The surface this nanobody covers on its target, a DUF6894 domain-containing protein from Sphingomonas, spans a helical face, neighbouring strands and a loop rich in aspartate. Hydrophobic side chains lie close to negative charges here.

Target sequence: MRYFFHINDGKDLRDSVGVEFASTHEARLQAVQTAGALIADNAHQFWAAEEWSMVVTDADNLILFMLTFNGTMAPAAEQLIRLPQHFLPQIGIPRSGA

Starting nanobody: QVQLVESGGGLVQAGGSLRLSCAASGYISSFYGMGWFRQAPGKEREGVAAMRPYIPSTLYADSVKGRFTISRDKGKNTVYLQMDSLKPEDTATYYCAAQDYSGGENIWDHWGQGTQVTVSS

Co-folded model of the target and the binder:
Amino acid sequence: MRYFFHINDGKDLRDSVGVEFASTHEARLQAVQTAGALIADNAHQFWAAEEWSMVVTDADNLILFMLTFNGTMAPAAEQLIRLPQHFLPQIGIPRSGA
Amino acid sequence: QVQLVESGGGLVQAGGSLRLSCAASGYISSFYGMGWFRQAPGKEREGVAAMRPYIPSTLYADSVKGRFTISRDKGKNTVYLQMDSLKPEDTATYYCAAQDYSGGENIWDHWGQGTQVTVSS
């Protein structure tokens, strides 16, 4: 099946040719590798847009899956600087699967 | 502003090898595709090899399959054409070209000045 890897990094970057993969699993693995390589090579531009996204479609523009990457500045960064020196989180909070 | 500069052309005997290089300035990570074209005197320019820099996808003209290999350095602005088992009919000016993402299918937006390859019998 032919997969089309459309990217938006602040600009709409359409894939007009696509790539053949034997399965959606293979296409998803490639999408992660491609996204990682593009973001790494363009790290200096990552923060210029609110979101980096990849939308993978078939030849009829049916969305099969998508990836998104966001960077967010902490609005409370100044508050964290003023935490008491002797009070720091020492133990991680247990995380449930729900 | 994108500039493509080819190198590595020259004179070689039939059966020999050459490696062409194309150095790209600017936004190599923004290219949809990179490739090599050639034009012999009195003939139309023809596609030789193409690749997508960030997706494992390559395409070769039938006349060069098994003899030529397109590749690129990761994280670098350089694409290569390894040409083995050269024949006199491979004699041409070879051009590096690149496609922008926003271009249409088979639209090549950027071109180098070309490098001469001459294969003697």

Residues are numbered sequentially along each chain, without an antibody numbering scheme. Every structure and binding effect described here is a computed prediction, not a measurement. Each candidate is built from and compared with the reference, the best design so far, which is initially the starting nanobody. Changes always refer to the binder.

## Candidate 1

What does p.Tyr54Leu + p.Glu105Gln do to target engagement?

Prediction: Probably much weaker engagement.

In CDR2, Tyr54 lies against the target's helical Ala37, Leu38 and Asp41, hydrogen bonding to Asp41 and, through its backbone, to Thr34. Glu105 in CDR3 only grazes the target loop. The candidate cannot be placed reliably, but losing tyrosine's ring and hydroxyl seems the likelier cause. Neither change is kept.

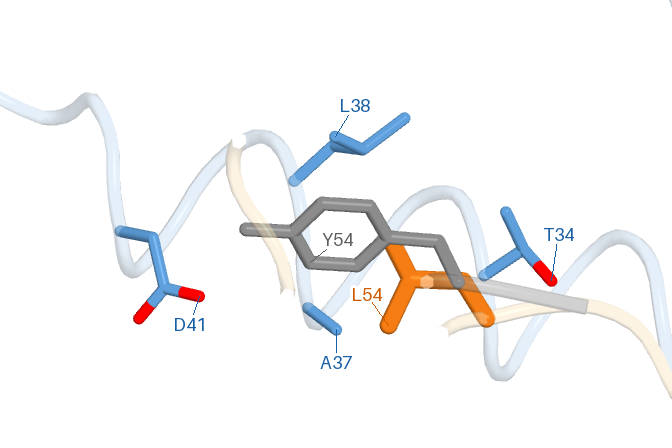
The p.Tyr54Leu change, with the old side chain gray, the new one orange, and target Thr34, Ala37, Leu38 and Asp41 blue. The close-ups each come from a single predicted structure, whose polar contacts are dashed; the discussion ignores those that don't recur across predictions.

## Candidate 2

Is p.Ile55Phe + p.Gly103Ser a gain-of-affinity pair?

Prediction: Yes, affinity improves.

Ile55 in CDR2 rests on target Phe5, Val19 and Thr34, where strands meet helix. Phenylalanine keeps these partners and reaches Gln30, suggesting that its ring fills this largely hydrophobic patch better. Binder position 103 has no lasting contact before or after, though it may contribute indirectly. This becomes the reference.

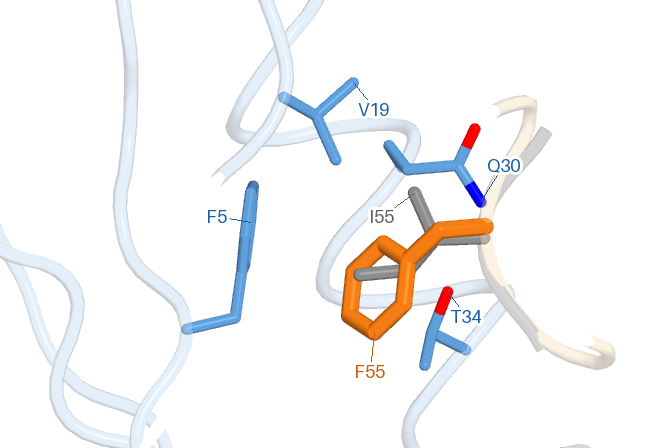
The p.Ile55Phe change beside target Phe5, Val19, Gln30 and Thr34.

## Candidate 3

Does p.Tyr32Trp + p.Tyr54Phe + p.Tyr101Phe make a stronger or weaker binder?

Prediction: Weaker.

Tyr32 in CDR1 hydrogen bonds to target Asp15 and the Val17 backbone; tryptophan touches Ile7 and Asp15 but makes neither bond. Phe54 stays against the helix, without a hydroxyl to offer target Asp41. Phe101 keeps target Leu13 and adds Leu38. The lost hydrogen bonds plausibly outweigh the new packing, and the reference stands.

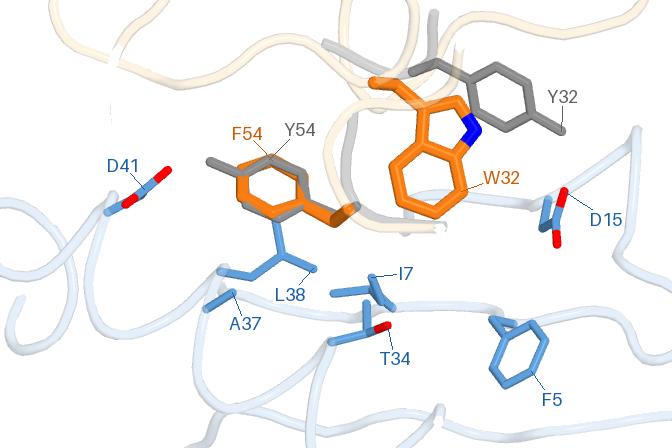
The p.Tyr32Trp + p.Tyr54Phe changes with target Ile7, Asp15, Thr34, Leu38 and Asp41.

## Candidate 4

How does p.Ser30Arg + p.Phe55Ser affect target engagement?

Prediction: Engagement probably falls sharply.

Ser30 has no persistent target partner, whereas Phe55 covers the patch around target Phe5 and Val19. Serine is probably too small and polar to replace that ring, although no dependable pose emerges and the new arginine may share the blame. Both changes are dropped.

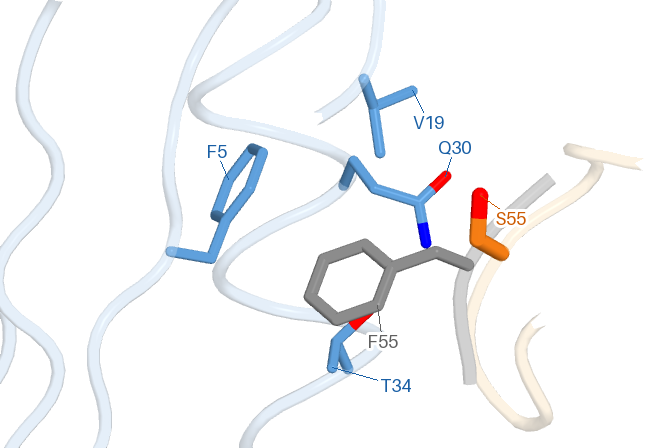
The p.Phe55Ser change, overlaid on the reference pose, with target Phe5, Val19, Gln30 and Thr34.

## Candidate 5

Does p.Phe55Arg + p.Tyr101Arg raise affinity?

Prediction: No, it greatly reduces affinity.

Both original rings meet hydrophobic groups: Phe55 at target Phe5 and Val19, Tyr101 at target Leu13. The candidate's placement is uncertain, but burying charge against such groups is generally costly, even with acidic residues nearby. The reference is unchanged.

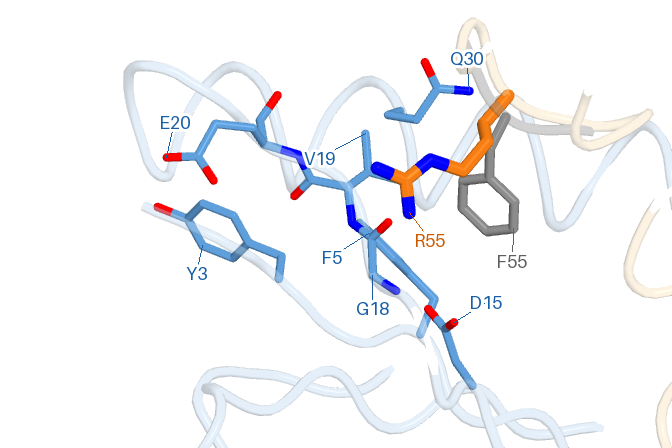
The p.Phe55Arg change, overlaid on the reference pose, near target Phe5, Asp15, Val19 and Glu20.

## Candidate 6

With p.Ser29Tyr + p.Tyr32Asn + p.Gly33Leu, is the binder stronger or weaker?

Prediction: Stronger.

CDR1 redistributes its contacts. Ser29 only brushes target Asn42, while Tyr29 hydrogen bonds to target Asp9 and Trp52 and lies against Asp9, Leu38 and Asn42. Asn32 gives up the old tyrosine's hydrogen bonds, but Leu33 reaches target Val17, which glycine does not.

Elsewhere, binder Arg52 gains contact with target Val17 and a hydrogen bond to the Gly18 backbone, and binder Tyr101 meets target Asp15. The gains appear to outweigh the loss, with no single change provably responsible. All three enter the reference.

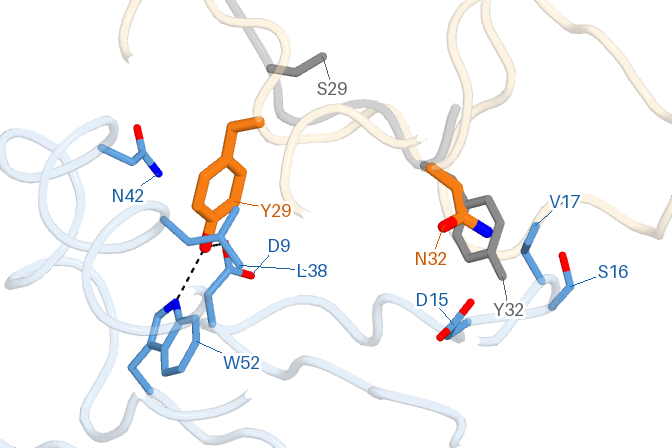
The p.Ser29Tyr + p.Tyr32Asn changes, with the old binder overlaid on the new pose, near target Asp9, Asp15, Val17, Asn42 and Trp52.

## Candidate 7

What follows for target engagement from p.Tyr54Trp + p.Ser102Gly?

Prediction: Probably far weaker engagement.

Tryptophan may be too bulky for Tyr54's place on the helix. Ser102 in CDR3 hydrogen bonds to the backbone of target Asp12 and Arg14, and glycine would remove its hydroxyl while adding flexibility. Without a trustworthy pose, either explanation is possible. Neither change survives.

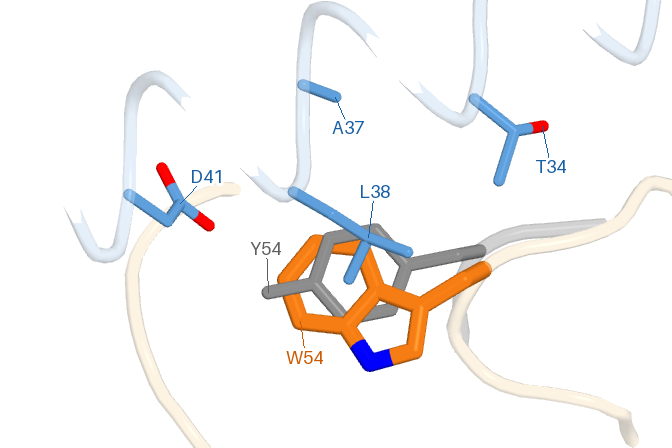
The p.Tyr54Trp change beside target Thr34, Ala37, Leu38 and Asp41.

## Candidate 8

Is p.Tyr29Ser + p.Leu33Ile + p.Arg52Tyr a gain-of-affinity combination?

Prediction: No, affinity drops steeply.

Ser29 offers just a hydrogen bond to target Asn42 in place of tyrosine's network, and Ile33 loses hold of target Val17. Tyr52 still touches Val17, but lacks arginine's salt bridge to target Asp15 and its bond to Gly18. Any of these losses could matter, and the reference stays.

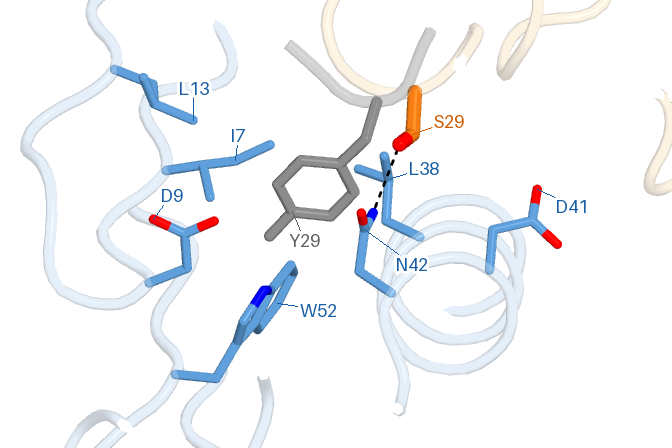
The p.Tyr29Ser change among target Asp9, Leu38, Asn42 and Trp52.

## Candidate 9

Would p.Tyr29Ser + p.Arg52Lys + p.Phe55Ile give a stronger or weaker binder?

Prediction: Neither; it is comparable to the reference.

Tyr29's network goes again, but Lys52 preserves the salt bridge to target Asp15 and contacts Gly18 and Val19. Ile55 reaches the same partners as phenylalanine. Binder Asn32 also gains a hydrogen bond to Asp15, and binder Ser57 settles against target Val19, perhaps compensating. Tyr29 thus looks dispensable in this setting, but the changes are not adopted.

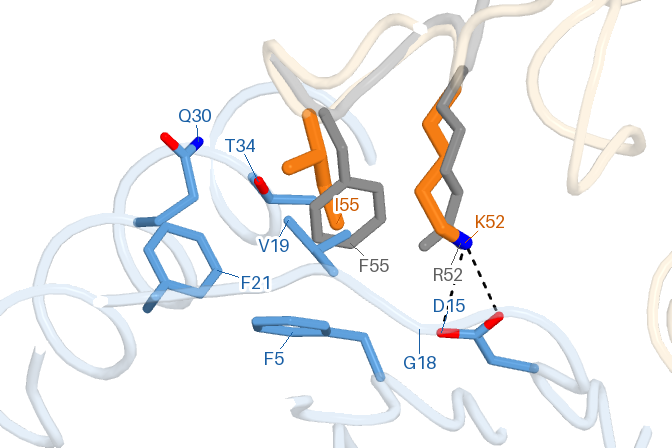
The p.Arg52Lys + p.Phe55Ile changes with target Phe5, Asp15, Gly18, Val19 and Thr34.

## Candidate 10

What happens to target engagement with p.Tyr29Ser + p.Arg52Tyr?

Prediction: It probably weakens greatly.

Ser29 again bonds to target Asn42. Tyr52 lies against target Val17 and Val19 and even keeps the Gly18 hydrogen bond, but the salt bridge disappears, as does binder Leu33's contact with Val17. Since candidate 9 tolerates Ser29, the missing positive charge is the leading suspect. The reference holds.

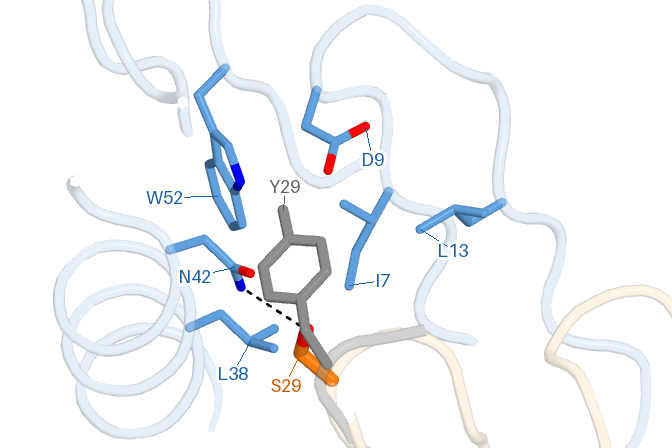
The p.Tyr29Ser change near target Asp9, Leu13, Asn42 and Trp52.

## Candidate 11

Does p.Tyr29Ser + p.Arg52His + p.Phe55Ile improve affinity?

Prediction: No, affinity is much lower.

This differs from candidate 9 only in having histidine for lysine, which isolates position 52. Shorter and usually neutral, His52 makes no stable target contact. The binder shifts: Ile55 retains only target Phe5, while binder Leu33 and Tyr101 lose target Val17 and Asp15, respectively. New CDR2 contacts with target Val17 and Val19 apparently cannot make up for this. The candidate is discarded.

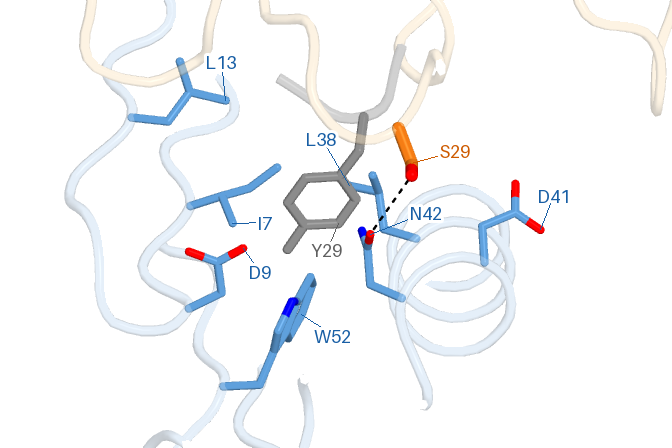
The p.Tyr29Ser change with target Asp9, Leu38, Asp41 and Asn42.

## Candidate 12

Is the binder stronger or weaker after p.Tyr27Phe + p.Tyr101Val + p.Ser102Glu?

Prediction: Weaker.

Phe27 preserves contact with target His44. The smaller Val101 keeps target Leu13 but loses Asp15, and Glu102 forfeits serine's bonds to the target backbone, perhaps because a long, negative side chain suits this acidic loop poorly. Binder Leu33 and Phe55 also lose target Val17 and Gln30, respectively. Nothing is carried forward.

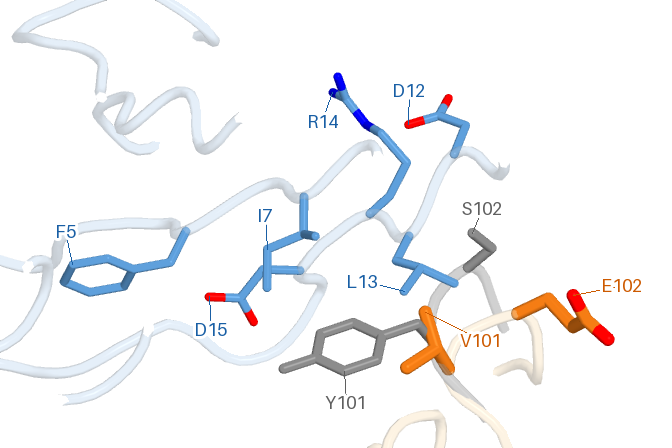
The p.Tyr101Val + p.Ser102Glu changes beside target Asp12, Leu13, Arg14 and Asp15.

## Candidate 13

How does target engagement respond to p.Leu33Phe + p.Phe55Tyr + p.Ser102Gln?

Prediction: Probably weaker engagement.

Phe33 still meets target Val17. Tyr55 brings a hydroxyl to a mostly nonpolar patch and loses target Gln30. Gln102 bonds to the backbone of target Asp12 but no longer Arg14, and binder Arg52 loses its bond to target Gly18. These losses may add up, and the reference remains.

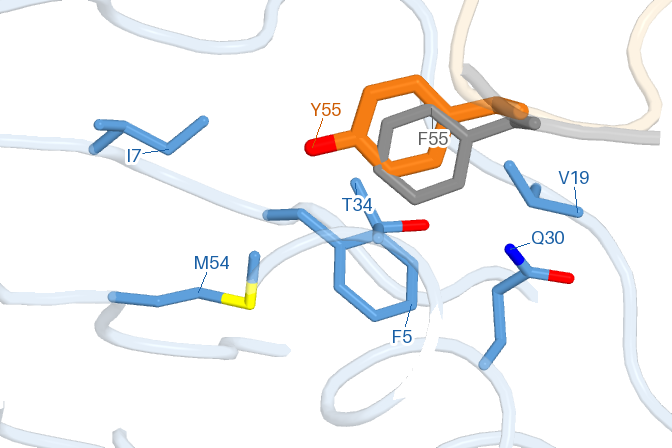
The p.Phe55Tyr change among target Phe5, Val19, Gln30 and Thr34.

## Candidate 14

Does p.Ser57Ala + p.Tyr101Trp bring a gain in affinity?

Prediction: Yes, affinity rises.

Trp101 retains target Leu13 and Asp15 and extends to Ile7, a hydrophobic partner suited to its larger ring system. Binder Tyr29, Arg52 and Ser102 gain contacts with target Leu13, Val19 and Arg14, respectively. Position 57 only skims the target either way, so tryptophan is the likelier contributor, though it is not tested alone. Both changes join the reference.

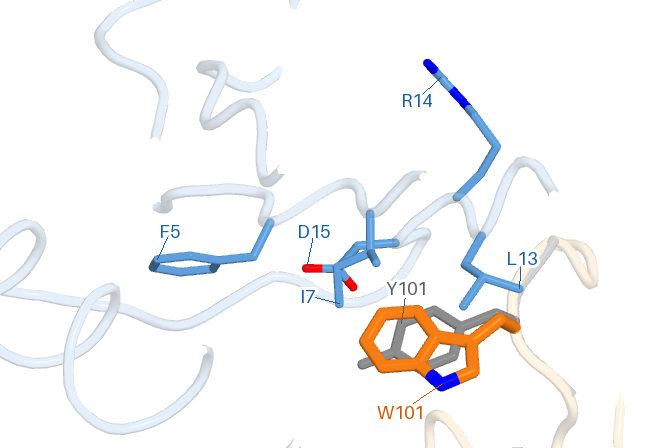
The p.Tyr101Trp change beside target Ile7, Leu13, Arg14 and Asp15.

## Candidate 15

Would you call the binder stronger or weaker with p.Tyr29Lys + p.Ser102Asp?

Prediction: Much weaker.

Lys29 finds no lasting partner, abandoning tyrosine's packing and its bonds to target Asp9 and Trp52. Asp102 merely grazes target Arg14, without serine's hydrogen bonds. A new bond from binder Tyr27 to target Gln45 seems insufficient compensation, and both changes are rejected.

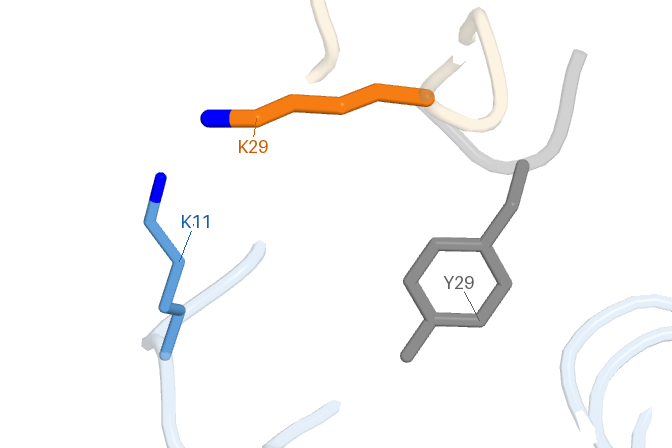
The p.Tyr29Lys change, with the old binder overlaid on the new pose, near target Lys11.

## Candidate 16

What does p.Ile28Leu + p.Asp109Thr mean for target engagement?

Prediction: Probably little or no change.

Neither position contacts the target consistently, before or after, which fits the neutral result. Binder Phe55 loses target Gln30 at no evident cost. The reference is retained.

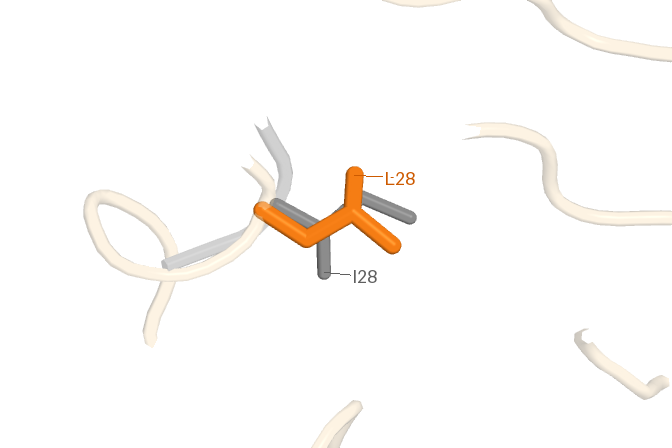
The p.Ile28Leu change, with no target residue close enough to draw.

## What the predictions favor

The best design is candidate 14, predicted to bind far better than the start and modelled with a confident interface. It carries p.Ser29Tyr + p.Tyr32Asn + p.Gly33Leu + p.Ile55Phe + p.Ser57Ala + p.Tyr101Trp + p.Gly103Ser.

Final sequence: QVQLVESGGGLVQAGGSLRLSCAASGYIYSFNLMGWFRQAPGKEREGVAAMRPYFPATLYADSVKGRFTISRDKGKNTVYLQMDSLKPEDTATYYCAAQDWSSGENIWDHWGQGTQVTVSS

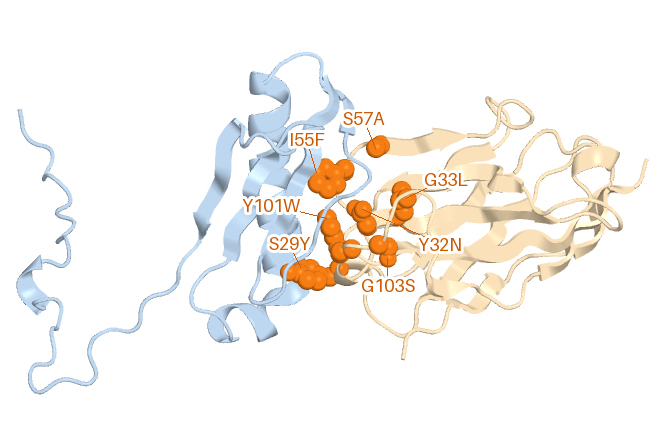
The final complex, with the target pale blue, the binder pale orange, and side chains that differ from the start as orange spheres.

In CDR2, the predictions favor a long, positive side chain at 52, arginine or lysine, paired with target Asp15. They also favor tyrosine at 54, packing against the helix and bonding to target Asp41, and a hydrophobic residue at 55, phenylalanine or isoleucine, over target Phe5 and Val19.

In CDR3, the preferred pairing is a large aromatic at 101, facing target Ile7 and Leu13, with serine at 102 holding the target loop's backbone. In CDR1, Tyr29 reaches target Asp9 and Trp52 while Leu33 covers target Val17, although serine at 29 is tolerated in one combination.

Because the changes come in groups, most of these preferences are inferences. They argue against neutral rings at 52, replacing Tyr54, polar or charged residues at 55, smaller or charged residues at 101, and acidic or longer side chains at 102.